User: The target is a response regulatory domain-containing protein. I have its sequence and a starting minibinder.
Target sequence: MYKQIYLVDDENLVNTINTIHFRQLGLEDKVRSFTNPELALDDLRFREDTSQRTLILLDVNMPEMTGFEFLEFMELEEFGTNNEVLLVTSSDSQEDMETARQFAQYVKGFITKPLRIDHLEAYLQQASIPSRLVG
Starting binder sequence: GPLKKLYALLMEAAPDEETKELIRRMAFEMIKDERFLALVSDILDENGNVLPEAKNPEAEPYRKVVEELVEAVKAGELNEEALEELIRKHREAQ

The two are predicted to dock like this:
């Protein structure tokens, strides 16, 4: 179960819509939203408990820091793999999907906008199934 | 990789949080530069140390900027003015 949810998209309307999705799922109290990816990185870096399982909804095409540059900074600073990224983008080019695979330690999904609540719910349900069902 | 190791060395050498913040600002400028990222292995050894000479002449201006950054951090001389000069030199290396 995710303990923290970060919405990182330079379009405030997208963050608002996604906050409403999480509210409908009973998770709004875990949500923090950012239109400035640098501020999102600062918050992730300096939060009180950096070990909690965290979902980051990350837009790819942002004007000052792209989602891939955000991921490079996470890698540079060796963020824990408890930080799981769902990339959200306006297109699913083969090049962007290949680039996303370079960050597989963080990136757990790649979704085309608009993010629908049923797709989000399905992702959260899948992510809550522990690998220890096998072990 | 070597860039992660350099970053860790700079953060360890930083005397205070103000210096660490300046290092973060410089690192962001560097990772935005795809040409720099492609040339990192021509500037740094596997342990994140700056090579005495770049393996690729195209990388030498970048190598000098990184060398100056390392020296400024180690000497406790990285401040706002020094950072702005390093950013300017980094952009000129592009």
């Amino acid at each position: 179960m995710y303990k923290q949810i970060y919405l990182v998209d330079d379009e405030n309307l997208v963050n608002t819509i996604n906050t409403i999705h999480f509210r409908q799922l009973g998770l709004e109290d875990k949500v923090r939203s950012f239109t400035n990816p640098e501020l999102a990185l600062d918050d992730l870096r300096f939060r009180e408990d950096t070990s909690q399982r965290t979902l980051i909804l990350l837009d790819v095409n942002m004007p000052e820091m792209t989602g891939f540059e955000f991921l490079e900074f996470m890698e540079l600073e060796e963020f824990g793999t408890n930080n799981e990224v769902l990339l959200v983008t306006s297109s699913d080019s083969q090049e962007d999907m290949e680039t996303a695979r370079q960050f597989a330690q963080y990136v757990k999904g790649f979704i085309t906008k608009p993010l629908r609540i049923d797709h989000l719910e399905a992702y959260l349900q899948q992510a809550s199934i522990p690998s220890r069902l096998v072990g | 990789g070597p860039l992660k190791k350099l970053y860790a060395l700079l953060m360890e050498a930083a005397p205070d949080e103000e210096t660490k913040e300046l290092i973060r600002r410089m690192a962001f400028e560097m990772i935005k530069d795809e040409r720099f990222l492609a040339l990192v292995s021509d500037i740094l050894d596997e342990n994140g140390n700056v090579l005495p000479e770049a393996k690729n002449p195209e990388a030498e201006p970048y190598r000098k900027v990184v060398e100056e950054l390392v020296e400024a951090v180690k000497a406790g001389e990285l401040n706002e003015e020094a950072l702005e000069e390093l950013i300017r030199k980094h952009r000129e290396a592009q």
Everything said here about structure and binding is computed, read from how a structure prediction model scores the interface, and nothing has been measured. Take R24→F on the binder first. Is this design predicted to bind the target more tightly or more loosely than the starting one?

Advisor: R24 is on the binder's second helix. It lies against the target's R45 and F46, with its positive charge uncomfortably near that of R45. The prediction is looser binding, so the starting sequence remains the working design. F24 finds no placement the model trusts. Losing the charge clash might have looked like a gain, but phenylalanine also gives up arginine's length and polarity, which probably matter at this spot.

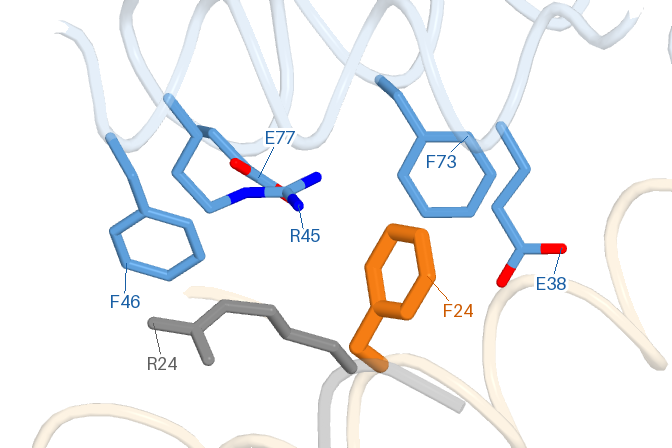
R24→F on the binder, with the old side chain in gray, the new one in orange and the target's E38, R45, F46, F73 and E77 in blue. The close-ups each come from a single predicted structure, whose polar contacts are dashed; the description keeps to bonds found in a majority of the models.

User: Now assume four mutations enter the working design together: L3→Y, R24→D, F28→Y and L37→K. Is binding predicted to drop?

Advisor: First, what they replace. L3, on helix 1, rests on the target's L76. R24 lies against R45 and F46. F28, on helix 2, covers M65 and F73, and L37, on helix 3, only grazes E72. Yes, binding is predicted to drop, and the working design is unchanged. None of the four new side chains settles into a reliable position. D24 would put a negative charge near R45 and K37 a positive one near E72, so opposite charges alone evidently don't rescue the set. With four changes at once, the loss can't be pinned on any one of them.

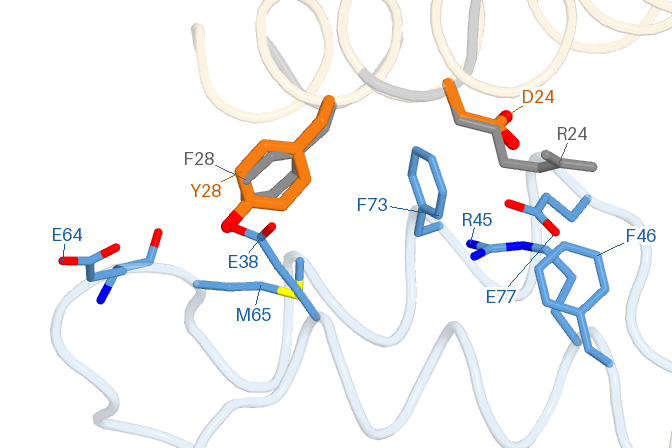
F28→Y and R24→D on the binder, laid onto the earlier design's pose, near the target's E38, R45, F46, E64, M65, F73 and E77.

User: If M11→F went into the binder, would the complex be more or less stable?

Advisor: M11 is on helix 1 and has no lasting contact with the target. The complex is predicted to be less stable, and the mutation is not kept. F11 has no dependable pose either. Contacts don't explain this result, since there were none to lose. One possibility is that the bulkier, stiffer ring disturbs the binder itself.

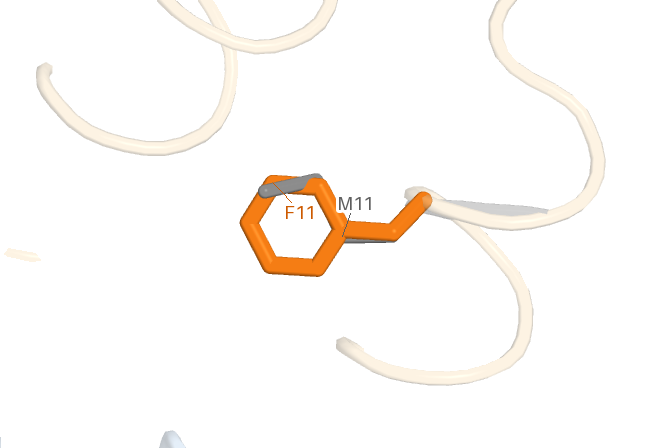
M11→F on the binder, laid onto the earlier design's pose, with no target residue close enough to be drawn.

User: What about A27→R? Does the model expect tighter or looser binding than the working design gives?

Advisor: A27 is a small residue on helix 2, set directly against the target's F73. Looser, according to the prediction, so A27 stays. The model can't place R27 with confidence. A likely reason is size and charge together: a long, charged side chain is hard to fit where a single methyl group met an aromatic ring.

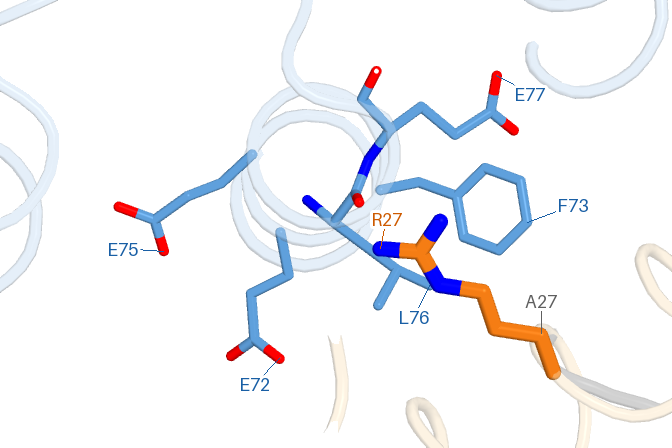
A27→R on the binder, laid onto the earlier design's pose, near the target's E72, F73, E75, L76 and E77.

User: Assume Y7→K is introduced. Y7 would give way to a positive charge on a side of the target rich in glutamates. Is binding predicted to drop?

Advisor: Y7, on helix 1, does two jobs: it lies against L76 and E77, and it hydrogen-bonds to E77. Yes, a drop is predicted, and the tyrosine is retained. K7 has no settled position. Lysine could in principle attract E77, but it has no aromatic ring to cover L76, and that is probably what it fails to replace.

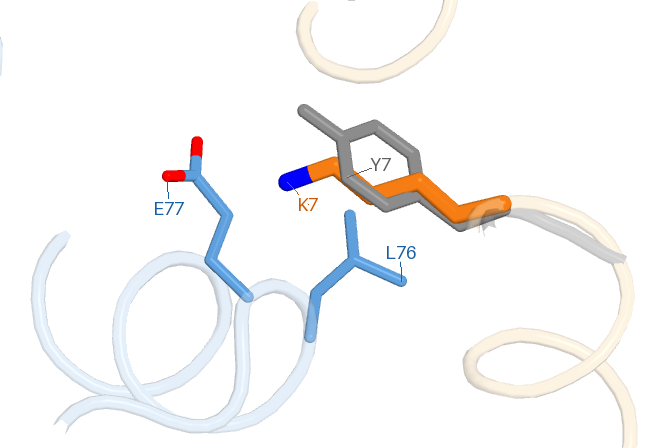
Y7→K on the binder, laid onto the earlier design's pose, near the target's L76 and E77.

User: L3→V is a gentler mutation, one greasy residue for another. Would it make the complex more or less stable?

Advisor: L3 is near the start of helix 1, and its contact is with the target's L76. Less stable, the model predicts, so L3 remains. V3 is not placed with any confidence. Valine is just as nonpolar but shorter, so it probably reaches L76 less well.

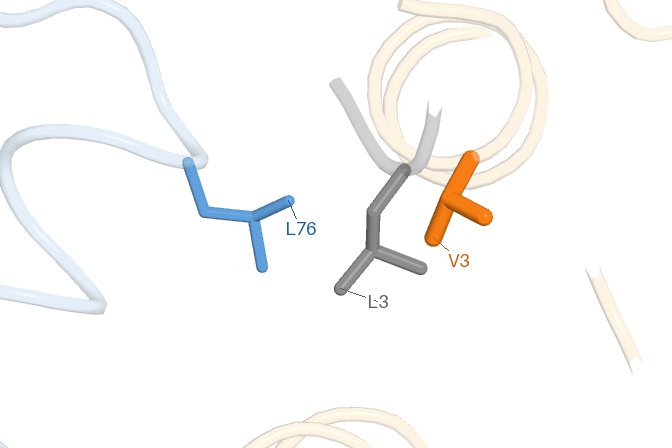
L3→V on the binder, near the target's L76.

User: Next is F28→H, by itself this time. Is this design predicted to bind more tightly or more loosely than the working design?

Advisor: F28 covers M65 and F73 from helix 2, a purely nonpolar contact. The prediction is tighter binding, and F28→H is carried forward. H28 still lies against M65 and F73 and adds a hydrogen bond to the target's E69. The likely advantage is that histidine is both aromatic and polar, so it can keep the old contact while answering a nearby acid.

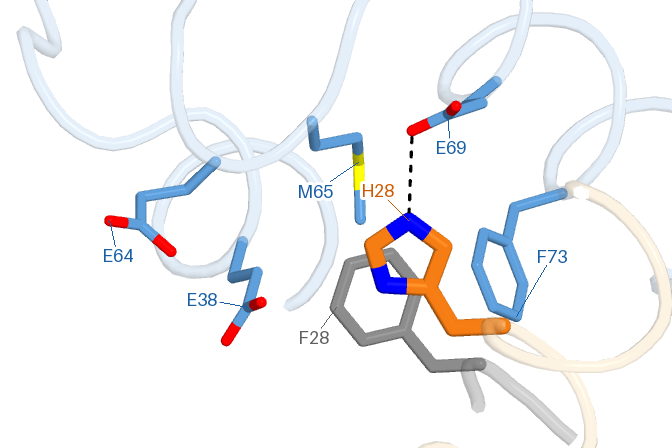
F28→H on the binder, near the target's E38, E64, M65, E69 and F73.

User: With H28 in place, assume K4→A, E17→R, A27→T and K32→I all go in. Is binding predicted to drop?

Advisor: In the working design, K4 lies against L76 and E78, E17 lightly brushes F46, A27 sits on F73, and K32, at the far end of helix 2, rests on E69. Yes, and the predicted drop is large. All four are discarded. None of the replacements takes up a trusted pose. Two of them, K4→A and K32→I, remove positive charges that sit beside target glutamates, which may well contribute, but the set doesn't show how the loss is shared.

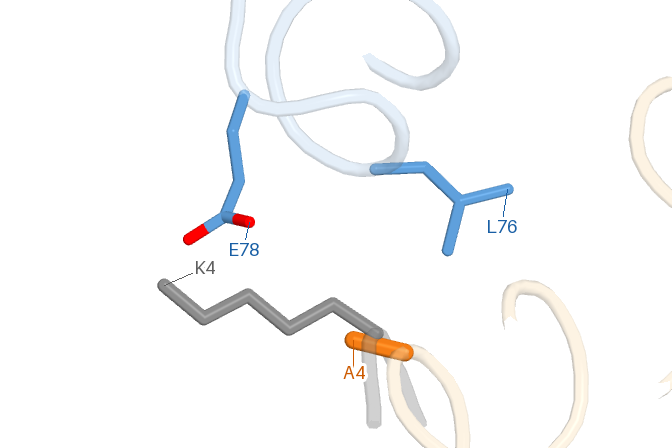
K4→A on the binder, laid onto the earlier design's pose, near the target's L76 and E78.

User: A75→G is on helix 4. If it went in, would the complex be more or less stable?

Advisor: A75 has no steady contact with the target. The complex is predicted to be about equally stable, so the mutation is not adopted. G75 has no target contact either, which fits a position that plays no direct part in binding. Glycine often loosens a helix, but no such cost shows up here.

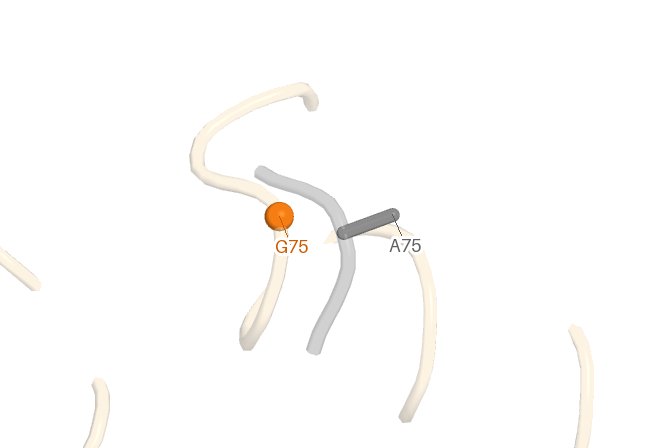
A75→G on the binder, with no target residue close enough to be drawn.

User: Does L37→M, on helix 3, give tighter or looser predicted binding than the working design?

Advisor: L37 makes only a slight contact with the target's E72. Tighter is the prediction, and M37 joins H28 in the working design. The contacts don't explain why. M37 brushes E72 just as lightly as leucine did, and K4 even loses its contact with E78. The mutation is kept for its predicted effect, without a visible cause.

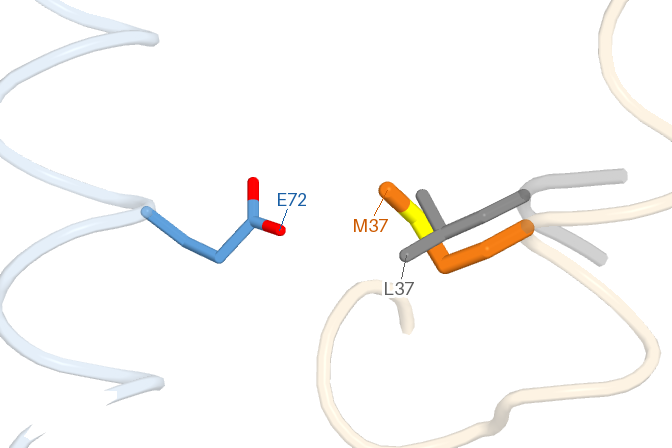
L37→M on the binder, near the target's E72.

User: Now assume G1→S, E21→S, M37→L and Q94→R together, which would also undo the last change. Is binding predicted to drop?

Advisor: G1 and Q94 are in loops and touch nothing on the target. E21, on helix 2, holds its negative charge near the target's E38 and D42, an apparent mismatch. M37 grazes E72. Yes, a large drop is predicted, and the working design keeps all four original residues. S21 does remove the repulsion, but it makes no steady contact of its own, and neither do the other three. K4 regains E78, while H28 no longer lies against E69. Reversing the favorable M37 may be part of the loss, though the set can't separate it from the rest.

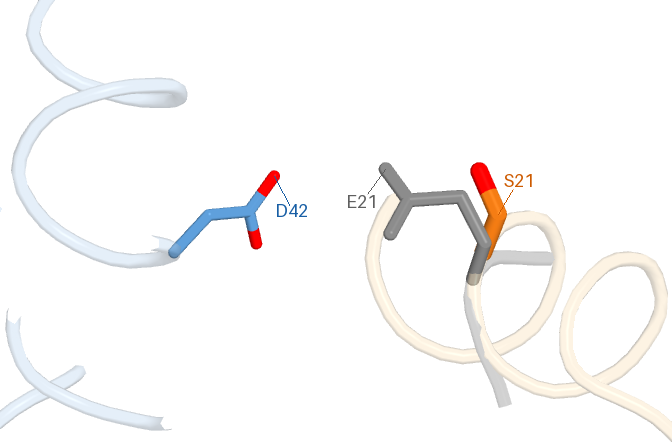
E21→S on the binder, near the target's D42.

User: The next four are L9→Q, I43→L, E58→A and E92→A, spread over helices 1, 3, 4 and 5. Would the complex be more or less stable with them?

Advisor: None of the four original residues has a steady contact with the target. The complex is predicted to be more stable, and all four mutations are carried forward. The new residues don't touch the target either. What changes is elsewhere: L3 now rests on L76, and K4 on E78. An indirect effect through the binder's own shape or stability is plausible, but nothing shows which of the four matters.

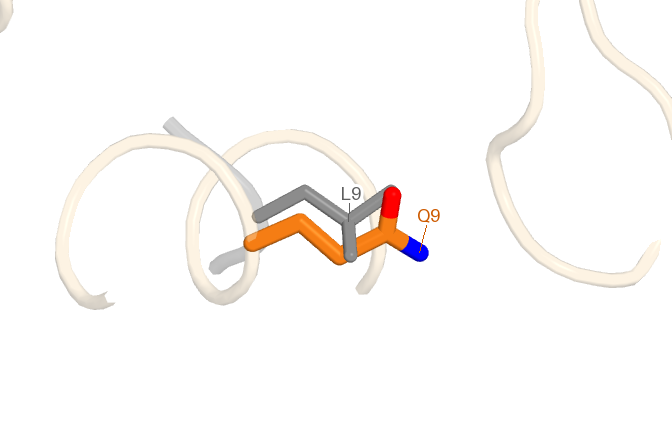
L9→Q on the binder, with no target residue close enough to be drawn.

User: K32→R keeps the positive charge. Is this design predicted to bind more tightly or more loosely than the working design?

Advisor: K32 lies against the target's E69. Neither: binding is predicted to be about as strong, so lysine stays. R32 forms a salt bridge with E69, and its side chain hydrogen-bonds to the backbone of E64. Meanwhile, its neighbor I31 loses contact with E69. The new polar contacts may simply be offset by that loss.

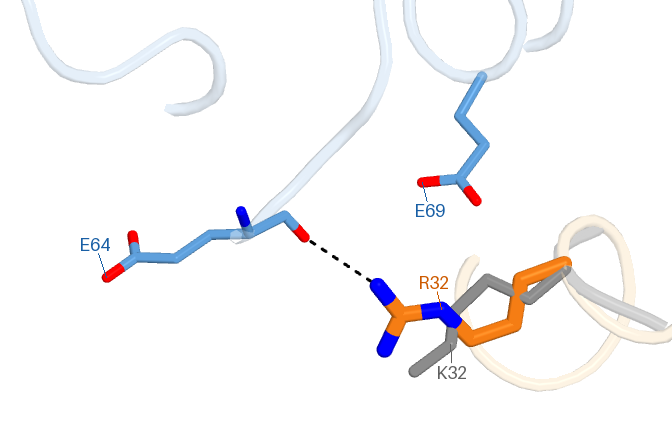
K32→R on the binder, near the target's E64 and E69.

User: Back to position 28. Assume H28→W is introduced, a larger aromatic residue that is still able to hydrogen-bond. Is binding predicted to drop?

Advisor: H28 now covers M65 and F73 and hydrogen-bonds to E69. Yes, the predicted drop is large, and histidine is kept. W28 lies on E64 and M65 instead, giving up both F73 and the hydrogen bond to E69. I31 loses its contact with E69 as well. Tryptophan is probably too bulky to sit where histidine does.

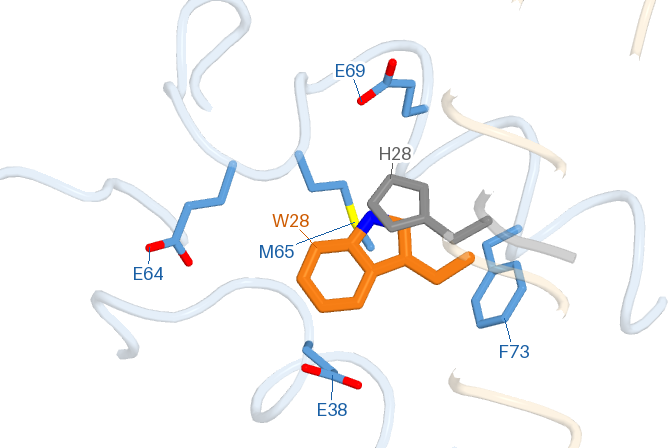
H28→W on the binder, near the target's E38, E64, M65, E69 and F73.

User: If L3→N, E17→R, R24→F and I31→L all went into the binder, would the complex be more or less stable?

Advisor: L3 rests on L76, E17 brushes F46, R24 lies against R45, and I31 fills in against E69, E72 and F73. Much less stable, the model predicts, so none of the four is kept. Some of the new contacts look attractive. R17 forms a salt bridge with D42 and lies on F46, and F24 reaches E38, L41, M65 and F73. On the other side, N3 only skims L76, L31 keeps E72 and F73 but not E69, and K4 loses E78. A small polar residue is a poor partner for a leucine, so N3 may be one weak point, but the set gives no way to apportion the loss.

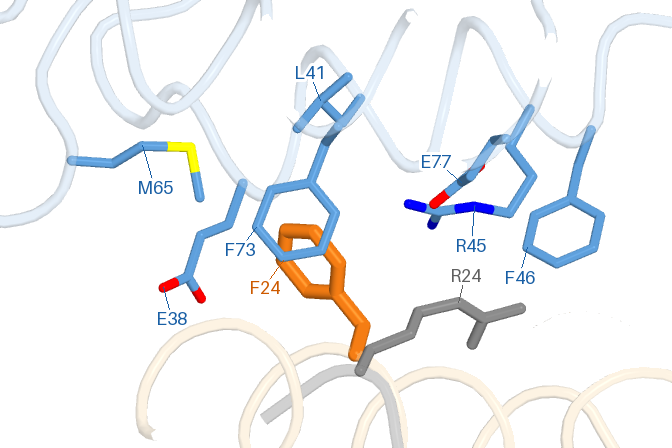
R24→F on the binder, near the target's E38, L41, R45, F46, M65, F73 and E77.

User: A27→V is a small step up in size. Does the model expect tighter or looser binding?

Advisor: A27 still sits against F73 in the working design. Neither is expected; binding is predicted to stay about level, and alanine remains. V27 keeps the same contact with F73. A slightly larger nonpolar side chain seems to be tolerated here, without adding anything useful.

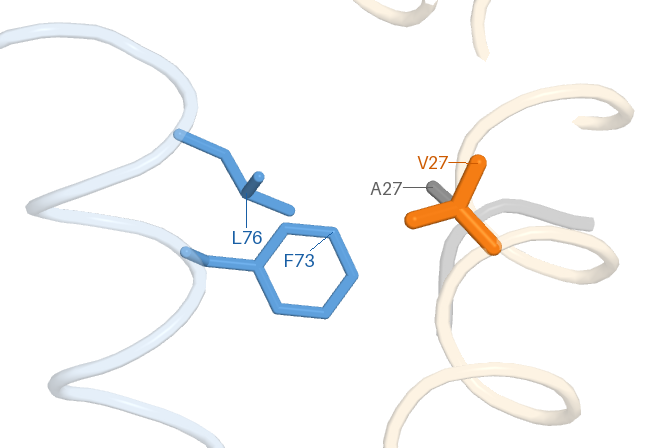
A27→V on the binder, near the target's F73 and L76.

User: Assume R24→K, one positive residue for another. Is binding predicted to drop?

Advisor: R24 lies against R45 despite the matching charges. Yes, a large drop is predicted, and arginine stays. The contacts don't account for it: K24 also lies against R45, with the same charge mismatch, and even gains a salt bridge with D42. The prediction favors arginine specifically, for a reason these contacts leave open.

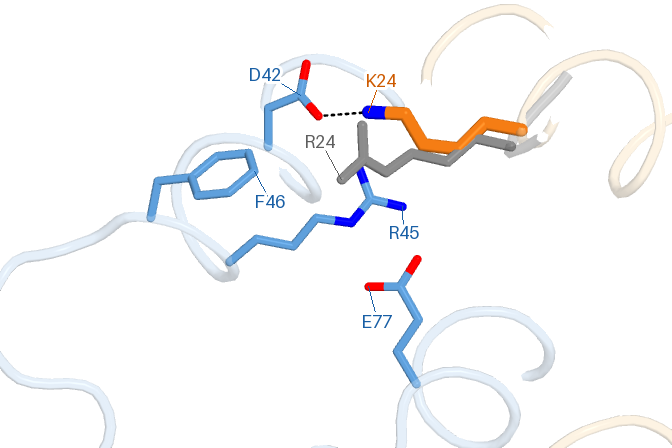
R24→K on the binder, near the target's D42, R45, F46 and E77.

User: And H28→N, which is polar like histidine but has no ring. Would the complex be more or less stable?

Advisor: The residue being replaced covers M65 and F73 and hydrogen-bonds to E69. Much less stable is the prediction, and H28 stays. N28 has no reliable pose. Asparagine is polar but shorter and lacks an aromatic face, so it probably can't cover M65 and F73 as histidine does.

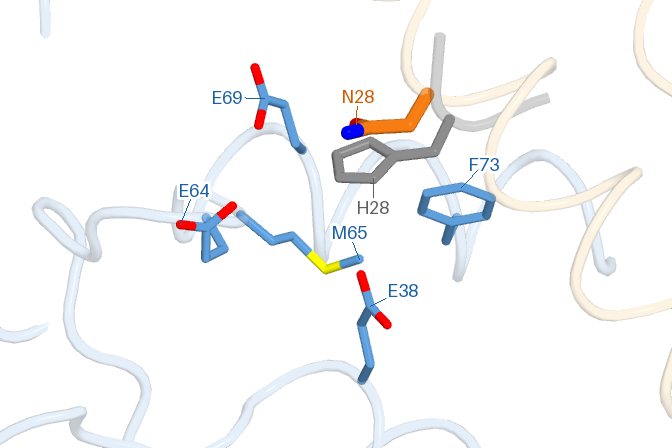
H28→N on the binder, near the target's E38, E64, M65, E69 and F73.

User: That was the last one. Which design comes out best overall?

Advisor: The working design as it now stands, which carries F28→H, L37→M, L9→Q, I43→L, E58→A and E92→A. It is predicted to bind far better than the starting sequence, and the model is confident about its interface. Whether it really binds is unknown.
Best design sequence: GPLKKLYAQLMEAAPDEETKELIRRMAHEMIKDERFMALVSDLLDENGNVLPEAKNPAAEPYRKVVEELVEAVKAGELNEEALEELIRKHRAAQ

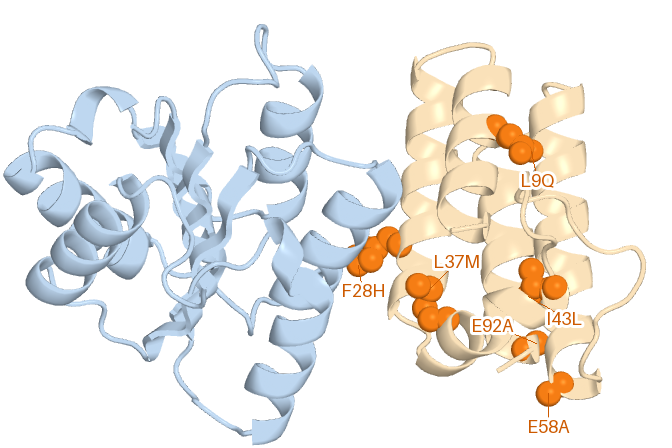
The whole final complex, with the target in pale blue, the binder in pale orange and the side chains that differ from the start shown as orange spheres.

User: So what does this target want from a binder?

Advisor: The predictions favor two neighboring helices that set nonpolar and aromatic side chains against L76, M65 and F73, with polar or positive groups meeting the glutamates around them.

On helix 1, position 3 wants leucine against L76; valine alone is predicted to be worse, and tyrosine and asparagine appear only in losing sets. Position 7 wants tyrosine, which covers L76 and hydrogen-bonds to E77; lysine doesn't replace it. K4 suits the acidic patch of E75 and E78, though its removal was tested only alongside other changes.

On helix 2, position 28 is the most instructive. Histidine combines an aromatic contact with M65 and F73 and a hydrogen bond to E69. Phenylalanine lacks the hydrogen bond, tryptophan shifts away from F73, and asparagine lacks the ring. Position 27 wants something small and nonpolar against F73: alanine or valine, not arginine. Position 32 wants a positive charge near E69, and lysine and arginine are predicted to serve equally well. I31 fills in against E69, E72 and F73, but its only substitution, to leucine, came within a losing set.

Position 24 calls for caution. Arginine is favored over phenylalanine and lysine even though it sits near R45, so an apparent charge clash isn't reason enough to replace a residue. E21, near D42, hints at the same, but it was changed only in a group.

Avoid oversized or charged side chains against F73, and avoid shortening the residues that reach L76 and M65. Don't count on a new salt bridge to make up for other losses. Finally, don't ignore positions away from the interface: M37 barely meets the target, and the changes at 9, 43, 58 and 92 don't touch it, yet the predictions favor M37 and that group of four, for reasons the contacts don't reveal.